How does a binder grip a helical surface where large, greasy side chains lie among charged ones? It has to cover the nonpolar parts closely while leaving nearby charges with water or a suitable partner. Here the surface belongs to an aminoglycoside phosphotransferase from Mycobacterium, possibly just one domain of it, and the binder is a nanobody. The structures, and every gain, loss or neutral effect described, are computed rather than measured.

Target sequence: MGVLERADDLAVRVFWFLGDHWLGHRSPTDEEVGELRAAAFQFSEEEAHGYDPLVARACDMATAVLELLSPLRTPDSVAKLKDASDAYQQARLR

Starting nanobody: QVQLVESGGGLVQPGGSLRLSCAASGFTFEALMLNWYRQVPGQGLEWVTSILFGGYSRYADSVKGRFTVSRDNPKSTVSLQMNSLKPEDTGVYYCMAFDFLGGFTEHWGQGTQVTVSS

Structure prediction before any mutation:
């Protein structure tokens, strides 16, 4: 799977996660959380990839996901993920 | 002013089909998560389906295989194709836009009635 496909996969998982969280459809399962964490971890091991804004915004999302899902999360961790996902969305729509 | 307007509801016999449509205005449509909910008589509001950017979709178990959600970004519309309709699908169907860019806000249409009856 290429880097752009991994960025899209991560973004889809993040937006479903945020949608589920805010809309209250259901709580994510442990499996879904694990899959989100794994997607973020694999992507966060990608170093900077030339000058591609979409990949850079996906890396920002990955960082925010790993913070949010870690014991070191803060009250700001959700807001950071929201900001990173907003920036990704803006880059995607250009 | 943001607005969602549903259409396409009506009366249909069991086993029949209907196609609902929802026209959106005042949004950055491509950034929306679009949703269909229904209010079934005697029950609460029930989530039916959602569609993200790129066409990724999810369905409630009760409608999988019978309903298909789609979006037409150039026309700012989301549609729900409902096949193999059953009496238990009767209800008021609502379009809802979840706006990630607009502060994670919910925007609801007024609803369209679907009645599945002999």
């Amino acid at each position: 799977m290429g880097v752009l496909e991994r960025a899209d996969d991560l973004a889809v998982r993040v937006f479903w996660f945020l949608g589920d969280h805010w809309l209250g459809h259901r709580s994510p399962t442990d499996e879904e959380v694990g899959e989100l964490r794994a997607a973020a971890f694999q992507f966060s091991e990608e170093e900077a990839h030339g000058y591609d804004p979409l990949v850079a915004r996906a890396c920002d999302m990955a960082t925010a996901v790993l913070e949010l899902l870690s014991p070191l999360r803060t009250p700001d961790s959700v807001a950071k993920l929201k900001d990173a996902s907003d920036a990704y969305q803006q880059a995607r729509l250009r | 002013q943001v607005q969602l307007v549903e259409s396409g509801g009506g009366l249909v016999q069991p086993g029949g089909s209907l196609r609902l449509s929802c026209a959106a205005s005042g949004f950055t449509f491509e950034a929306l998560m679009l949703n269909w909910y229904r209010q079934v008589p005697g029950q609460g509001l029930e989530w039916v389906t959602s569609i993200l950017f790129g066409g990724y979709s999810r369905y409630a178990d009760s409608v999988k295989g019978r309903f298909t959600v789609s979006r037409d970004n150039p026309k700012s519309t989301v549609s729900l194709q409902m096949n193999s309709l059953k009496p238990e699908d009767t209800g008021v169907y609502y379009c809802m836009a979840f706006d990630f860019l607009g502060g994670f806000t919910e925007h609801w249409g007024q609803g369209t009635q679907v009645t599945v009856s002999s």

Residues are numbered sequentially along each chain, not by an antibody scheme. Each step makes one edit to the parent sequence, meaning the best nanobody so far.

Should we expect S50I to leave binding intact, or change it? Change it, much for the worse, by prediction. In the parent, Ser50 of CDR2 sits against the target's Trp16, while the variant has no reliable docked position. Isoleucine is greasier but also bulkier, which suggests that space beside this ring is limited.

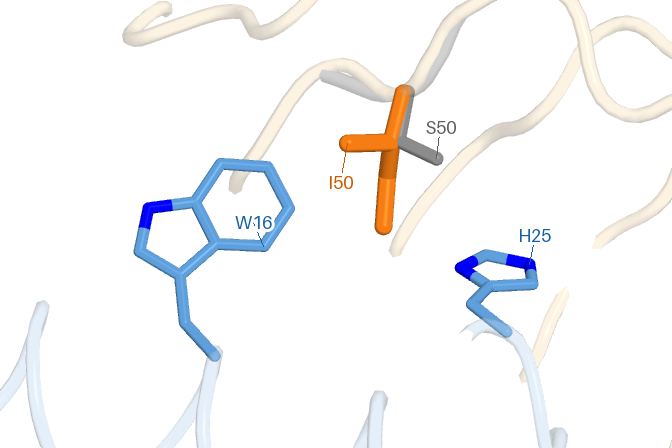
S50I, laid onto the parent's pose near Trp16 and His25, with the old side chain gray, the new one orange and target residues blue. Dashes in these pictures mark polar contacts in a single prediction; the text counts only contacts that most of the models share.

Is predicted binding lower or higher after Y56L? Much lower. Tyr56 in CDR2 lies against the target's Val12 and Trp16 and hydrogen-bonds to its Asp8. Leucine has neither the flat ring nor the hydroxyl, and either loss could explain why the variant cannot be placed with confidence.

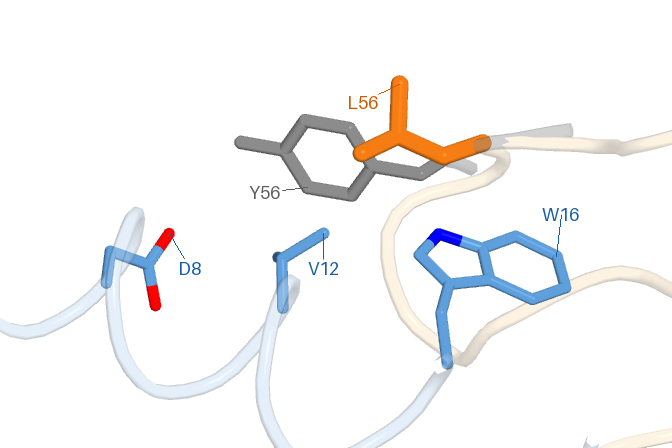
Y56L with the target's Asp8, Val12 and Trp16.

Does T28M strengthen, weaken or preserve binding, at our best estimate? It weakens it. Thr28 in CDR1 only grazes the target's Leu93, and with methionine the binding position becomes uncertain. So slight a starting contact does not explain the loss.

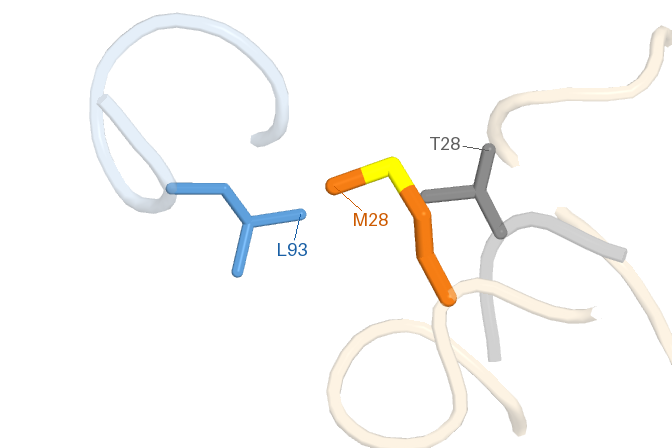
T28M beside the target's Leu93.

Is F104S expected to change binding or leave it intact? Change it, for the worse. Phe104 in CDR3 rests on the target's Leu18, Trp22 and Lys82, whereas serine reaches only Trp22. The backbone of the binder's Phe100 gains a hydrogen bond to Lys82, but this apparently cannot make up for the nonpolar surface left uncovered.

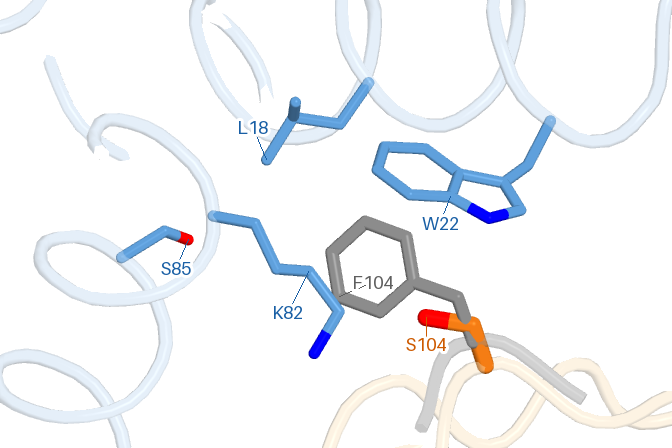
F104S with the target's Leu18, Trp22, Lys82 and Ser85.

After F53H, is modelled binding lower or higher? Lower. Phe53 in CDR2 fits against the target's Ala11, Phe15 and Arg92. Histidine keeps a flat ring, but a smaller and more polar one, probably a poorer match for these neighbors. No dependable pose emerges for the variant.

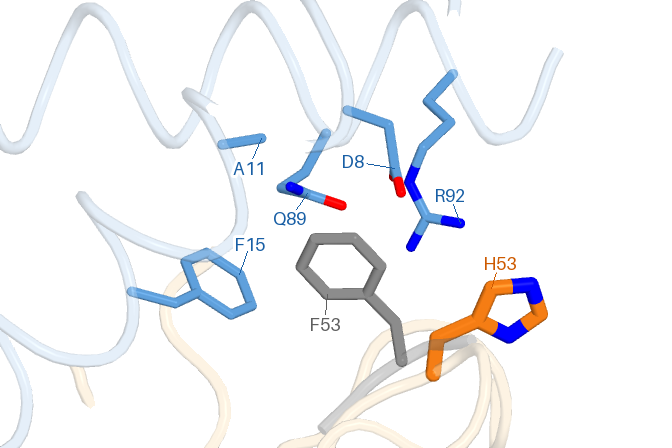
F53H near the target's Ala11, Phe15 and Arg92.

What is the best estimate for L101K: stronger, weaker or preserved binding? Far weaker. Leu101 in CDR3 leans on the target's Gln89, and the lysine variant finds no convincing placement. A polar neighbor need not welcome a charge, and stripping water from lysine may cost more than the site repays.

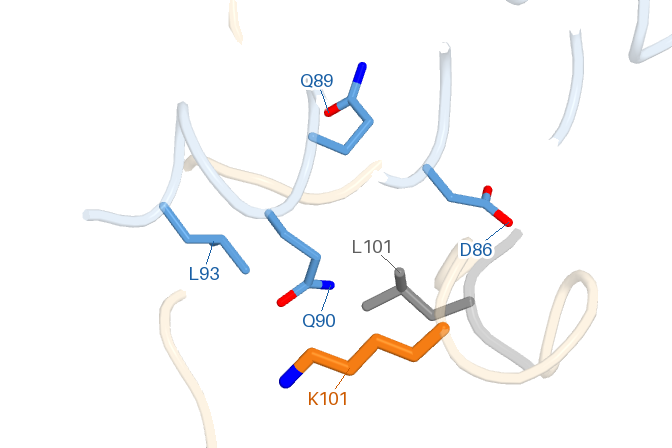
L101K with the target's Asp86, Gln89, Gln90 and Leu93.

Should we expect binding to stay intact with R58Y, or to change? The prediction is a large change for the worse. Arg58 in CDR2 lies along the target's Trp16 and forms a salt bridge with its Asp20, although the target's positive Arg26 is close. Tyrosine would remove that repulsion along with the salt bridge. The docking becomes uncertain, suggesting that the bridge matters more.

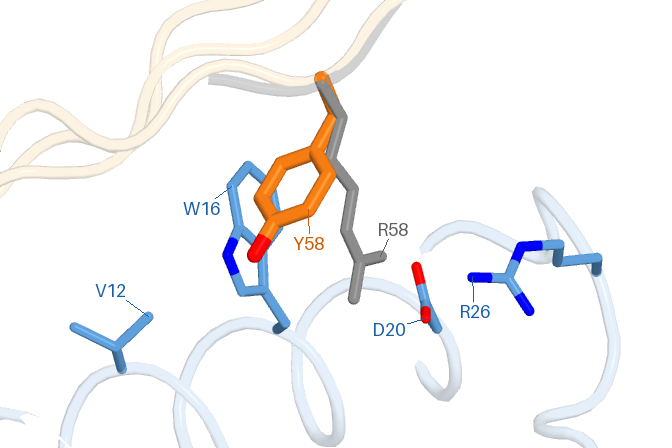
R58Y, laid onto the parent's pose, with the target's Trp16, Asp20 and Arg26.

Is computed binding lower or higher after F100G? Much lower. Phe100 in CDR3 meets the target's Phe15, ring against ring. Glycine removes the side chain and frees the backbone, so lost contact and a looser loop may both contribute to the lack of a trustworthy pose.

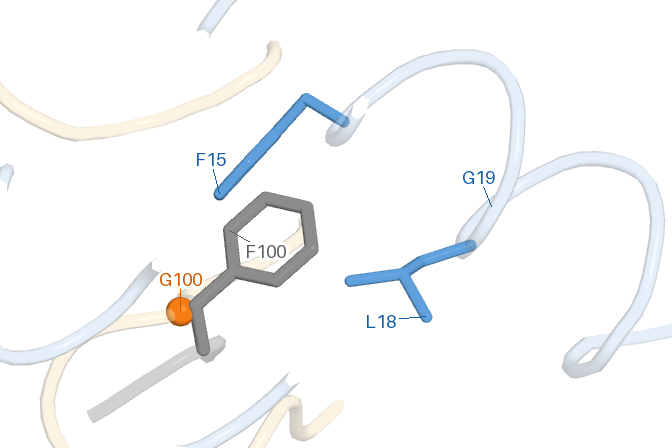
F100G near the target's Phe15, Leu18 and Gly19.

Does L52F strengthen, weaken or preserve binding? It weakens it greatly, by this estimate. Leu52 in CDR2 nestles among the target's Val12, Phe15 and Trp16. Phenylalanine is nonpolar too, but its larger, rigid ring probably does not fit between them, and the variant gets no secure placement.

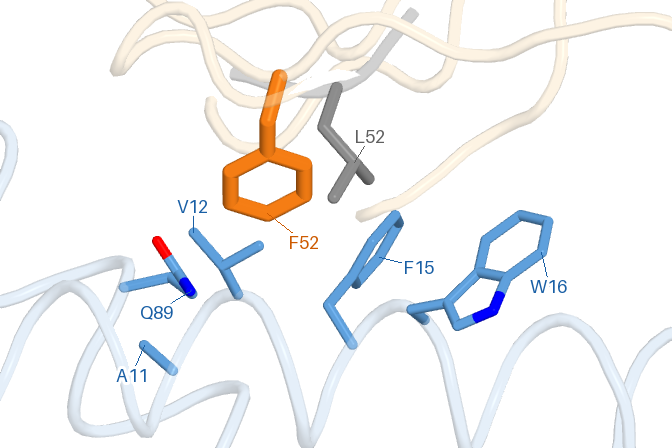
L52F among the target's Val12, Phe15 and Trp16.

Would R58E be expected to leave binding intact, or change it? Change it, much for the worse. Glutamate might complement the target's Arg26, but it would face Asp20 with a like charge where arginine makes a salt bridge. No reliable complex results. As with tyrosine, losing the positive partner for Asp20 is a likely cause.

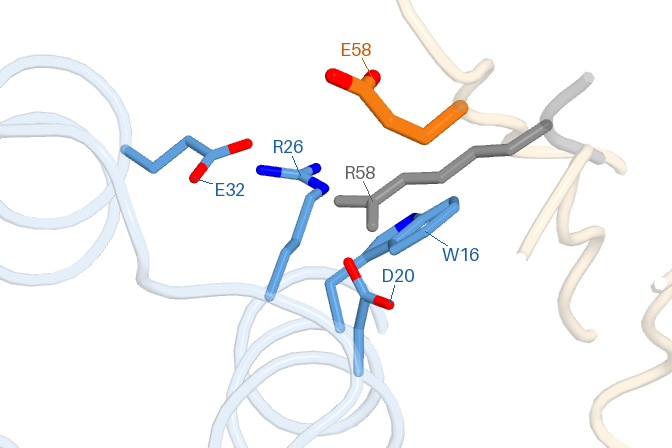
R58E with the target's Trp16, Asp20, Arg26 and Glu32.

Is binding predicted to be lower or higher after F53L? Far lower, with no clear docking position. Leucine is greasy, yet it cannot offer the broad face that Phe53 presents to the target's Ala11, Phe15 and Arg92. Histidine loses less, which hints that ring shape matters here as well as nonpolar character.

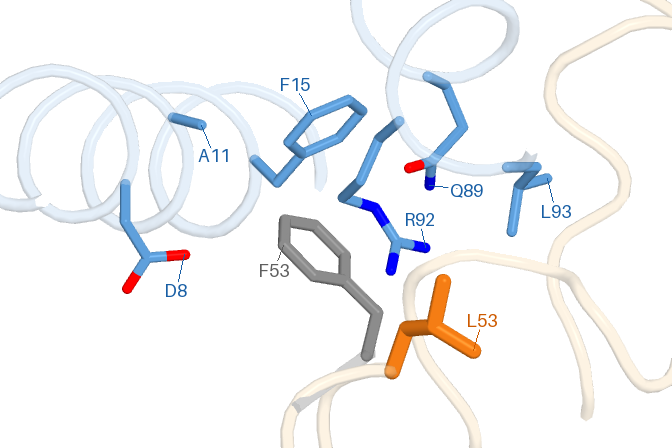
F53L, laid onto the parent's pose, near the target's Ala11, Phe15 and Arg92.

By our best estimate, does E106H strengthen, weaken or preserve binding? It roughly preserves it, and the parent sequence stays unchanged. Glu106 in CDR3 touches the target's Leu23, while histidine makes no lasting contact with the target. Leucine offers a charge nothing to pair with, so the original contact probably contributes little.

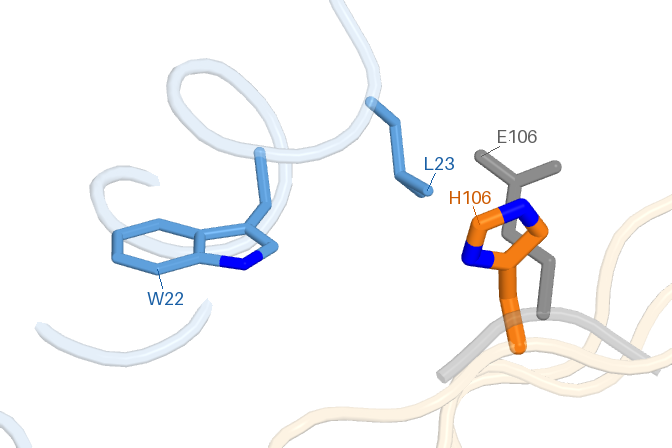
E106H near the target's Trp22 and Leu23.

Should we expect F53D to change binding or leave it intact? Change it, with a large predicted loss. Aspartate could in principle pair with the target's Arg92, but it gives up the ring and brings a charge toward Ala11 and Phe15. The pose is again uncertain, consistent with a need for a large nonpolar ring.

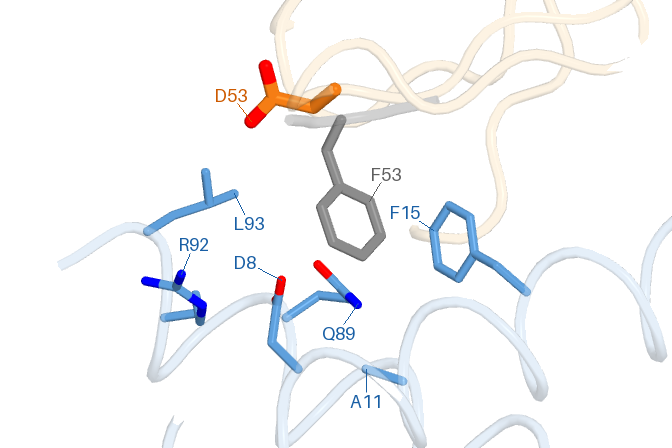
F53D with the target's Ala11, Phe15 and Arg92.

After F100L, is computed binding lower or higher? Lower, though the drop is smaller than with glycine. Leucine still touches the target's Phe15, as phenylalanine does. The order of phenylalanine, leucine, then glycine suggests that nonpolar bulk helps and that an aromatic ring supplies it best.

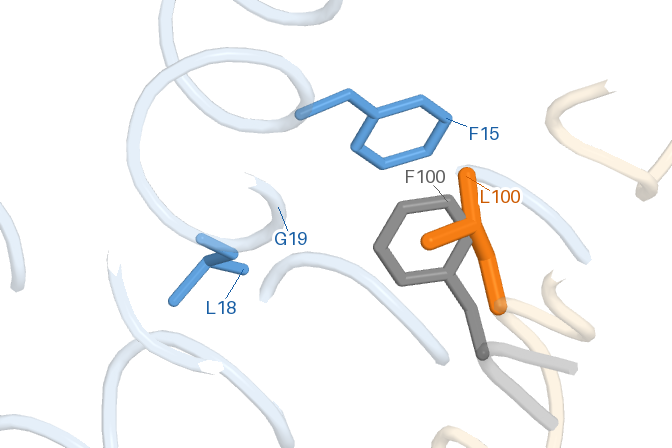
F100L beside the target's Phe15, Leu18 and Gly19.

Does Y56I strengthen, weaken or preserve binding? It weakens it sharply, by this estimate, and leaves the docking in doubt. Like leucine, isoleucine cannot reproduce tyrosine's flat contact with the target's Val12 and Trp16, or its hydrogen bond to Asp8. Neither edit separates the value of the ring from that of the hydroxyl.

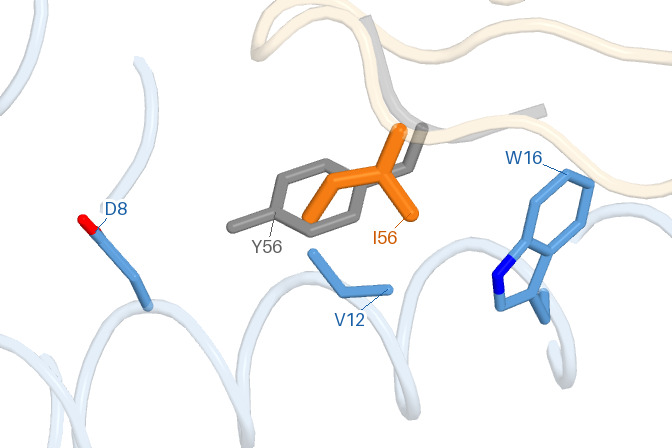
Y56I near the target's Asp8, Val12 and Trp16.

Is F104Y expected to leave binding intact, or change it? Change it, much for the better, and this variant becomes the parent sequence. Tyr104 keeps the ring's contacts with the target's Leu18, Trp22 and Lys82, and adds a hydrogen bond to Ser85 and a backbone hydrogen bond to Trp22. Serine offers a hydroxyl without the ring and loses ground, so the benefit seems to come from adding polar contacts while keeping the packing.

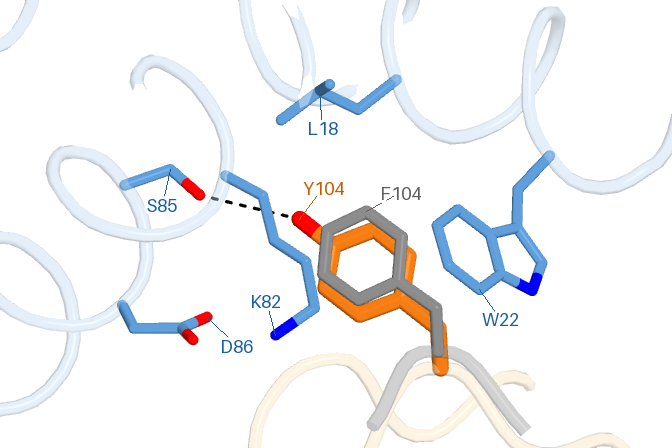
F104Y with the target's Leu18, Trp22, Lys82 and Ser85.

With Tyr104 in place, is predicted binding lower or higher after L52F? Much lower, as before. Leu52 still sits among the target's Val12, Phe15 and Trp16, and phenylalanine again yields no credible pose. The gain in CDR3 does not appear to offset crowding in CDR2.

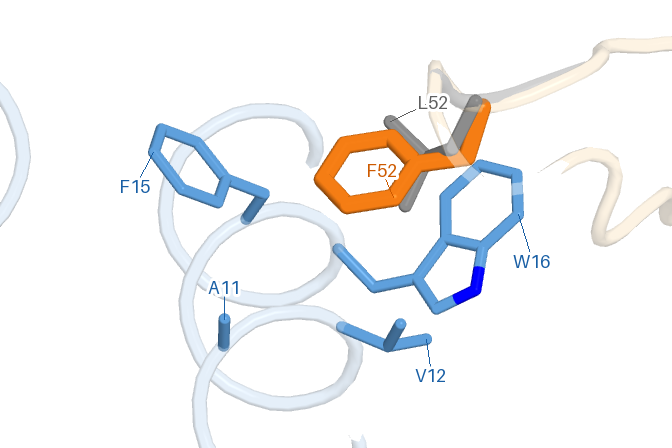
L52F, laid onto the parent's pose, with the target's Val12, Phe15 and Trp16.

What is the best estimate for M33E: stronger, weaker or preserved binding? Far weaker. Met33 in CDR1 rests on the target's Trp16, and so does glutamate. However, hydrogen bonds disappear from the binder's Glu30 backbone, Tyr56 and Tyr104 to the target's Arg92, Asp8 and Ser85, respectively. A charge pressed against tryptophan may unsettle the wider interface.

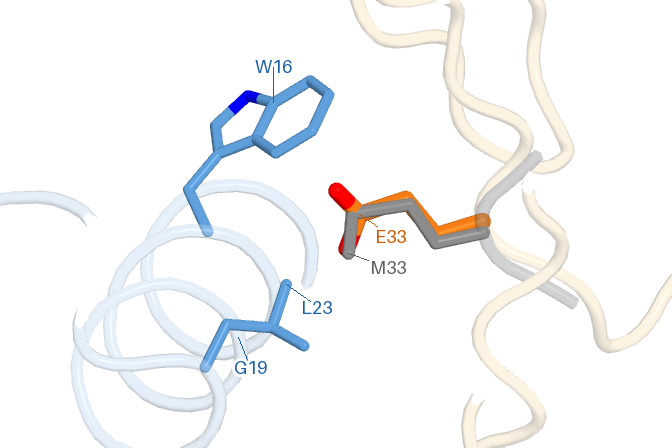
M33E near the target's Trp16, Gly19 and Leu23.

Should we expect L52I to leave binding intact, or change it? Change it, for the better, by prediction, and the edit is kept. Isoleucine meets the same target residues as leucine: Val12, Phe15 and Trp16. The binder's Phe53 gains contact with Ala11 and Val12, and its Leu101 shifts from Gln89 to Asp86. Meanwhile, the binder's Phe100 loses contact with Gly19, and its Tyr104 loses the hydrogen bond to Ser85. Different branching at the same size may seat CDR2 more snugly, although these mixed changes do not settle the cause.

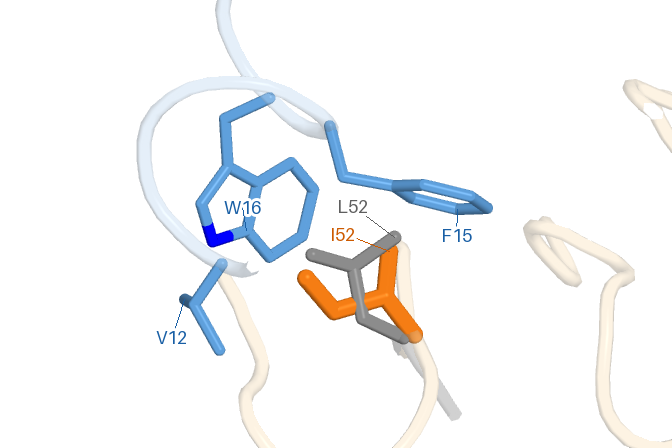
L52I among the target's Val12, Phe15 and Trp16.

The best design overall carries F104Y/L52I. It is predicted to bind far better than the starting nanobody, and its interface is modelled with confidence.

Final nanobody: QVQLVESGGGLVQPGGSLRLSCAASGFTFEALMLNWYRQVPGQGLEWVTSIIFGGYSRYADSVKGRFTVSRDNPKSTVSLQMNSLKPEDTGVYYCMAFDFLGGYTEHWGQGTQVTVSS

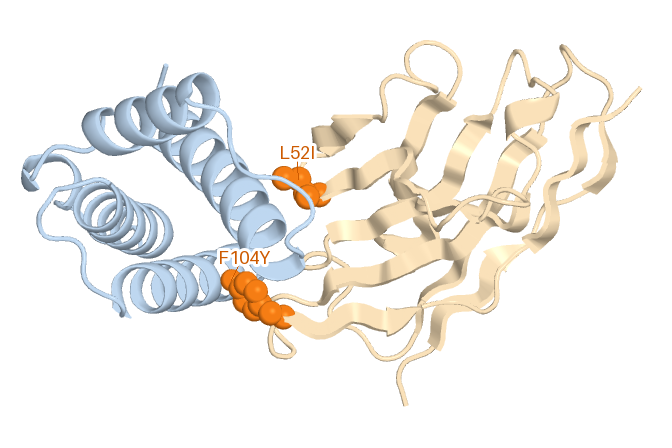
The whole final complex, with the target pale blue, the binder pale orange and the side chains that differ from the start as orange spheres.

What does this target want from a binder? The predictions favor closely fitted nonpolar cover for its Val12, Phe15 and Trp16. On the binder, that means isoleucine at 52, phenylalanine at 53 and 100, tyrosine at 56, methionine at 33 and a small residue at 50. The target's Leu18, Trp22 and Lys82 favor an aromatic ring at binder position 104, with tyrosine the best tried. Tyr56 and Tyr104 lack their earlier hydrogen bonds in the final model, so their packing looks like the steadier feature.

The predictions also favor keeping the binder's Leu101 and Arg58, the latter forming salt bridges with the target's Asp20 and Glu32 in the final complex. The binder's Met96 and Phe98 cover the target's Leu23, and its Tyr37 hydrogen-bonds to His25, but these positions are untested. Binder position 106 tolerates histidine. The edits to avoid, by these estimates, are extra bulk at 50 or 52, methionine at 28, loss of a ring at 53, 56, 100 or 104, a polar ring at 53, loss of the positive charge at 58, acids at 33 or 53, and lysine at 101.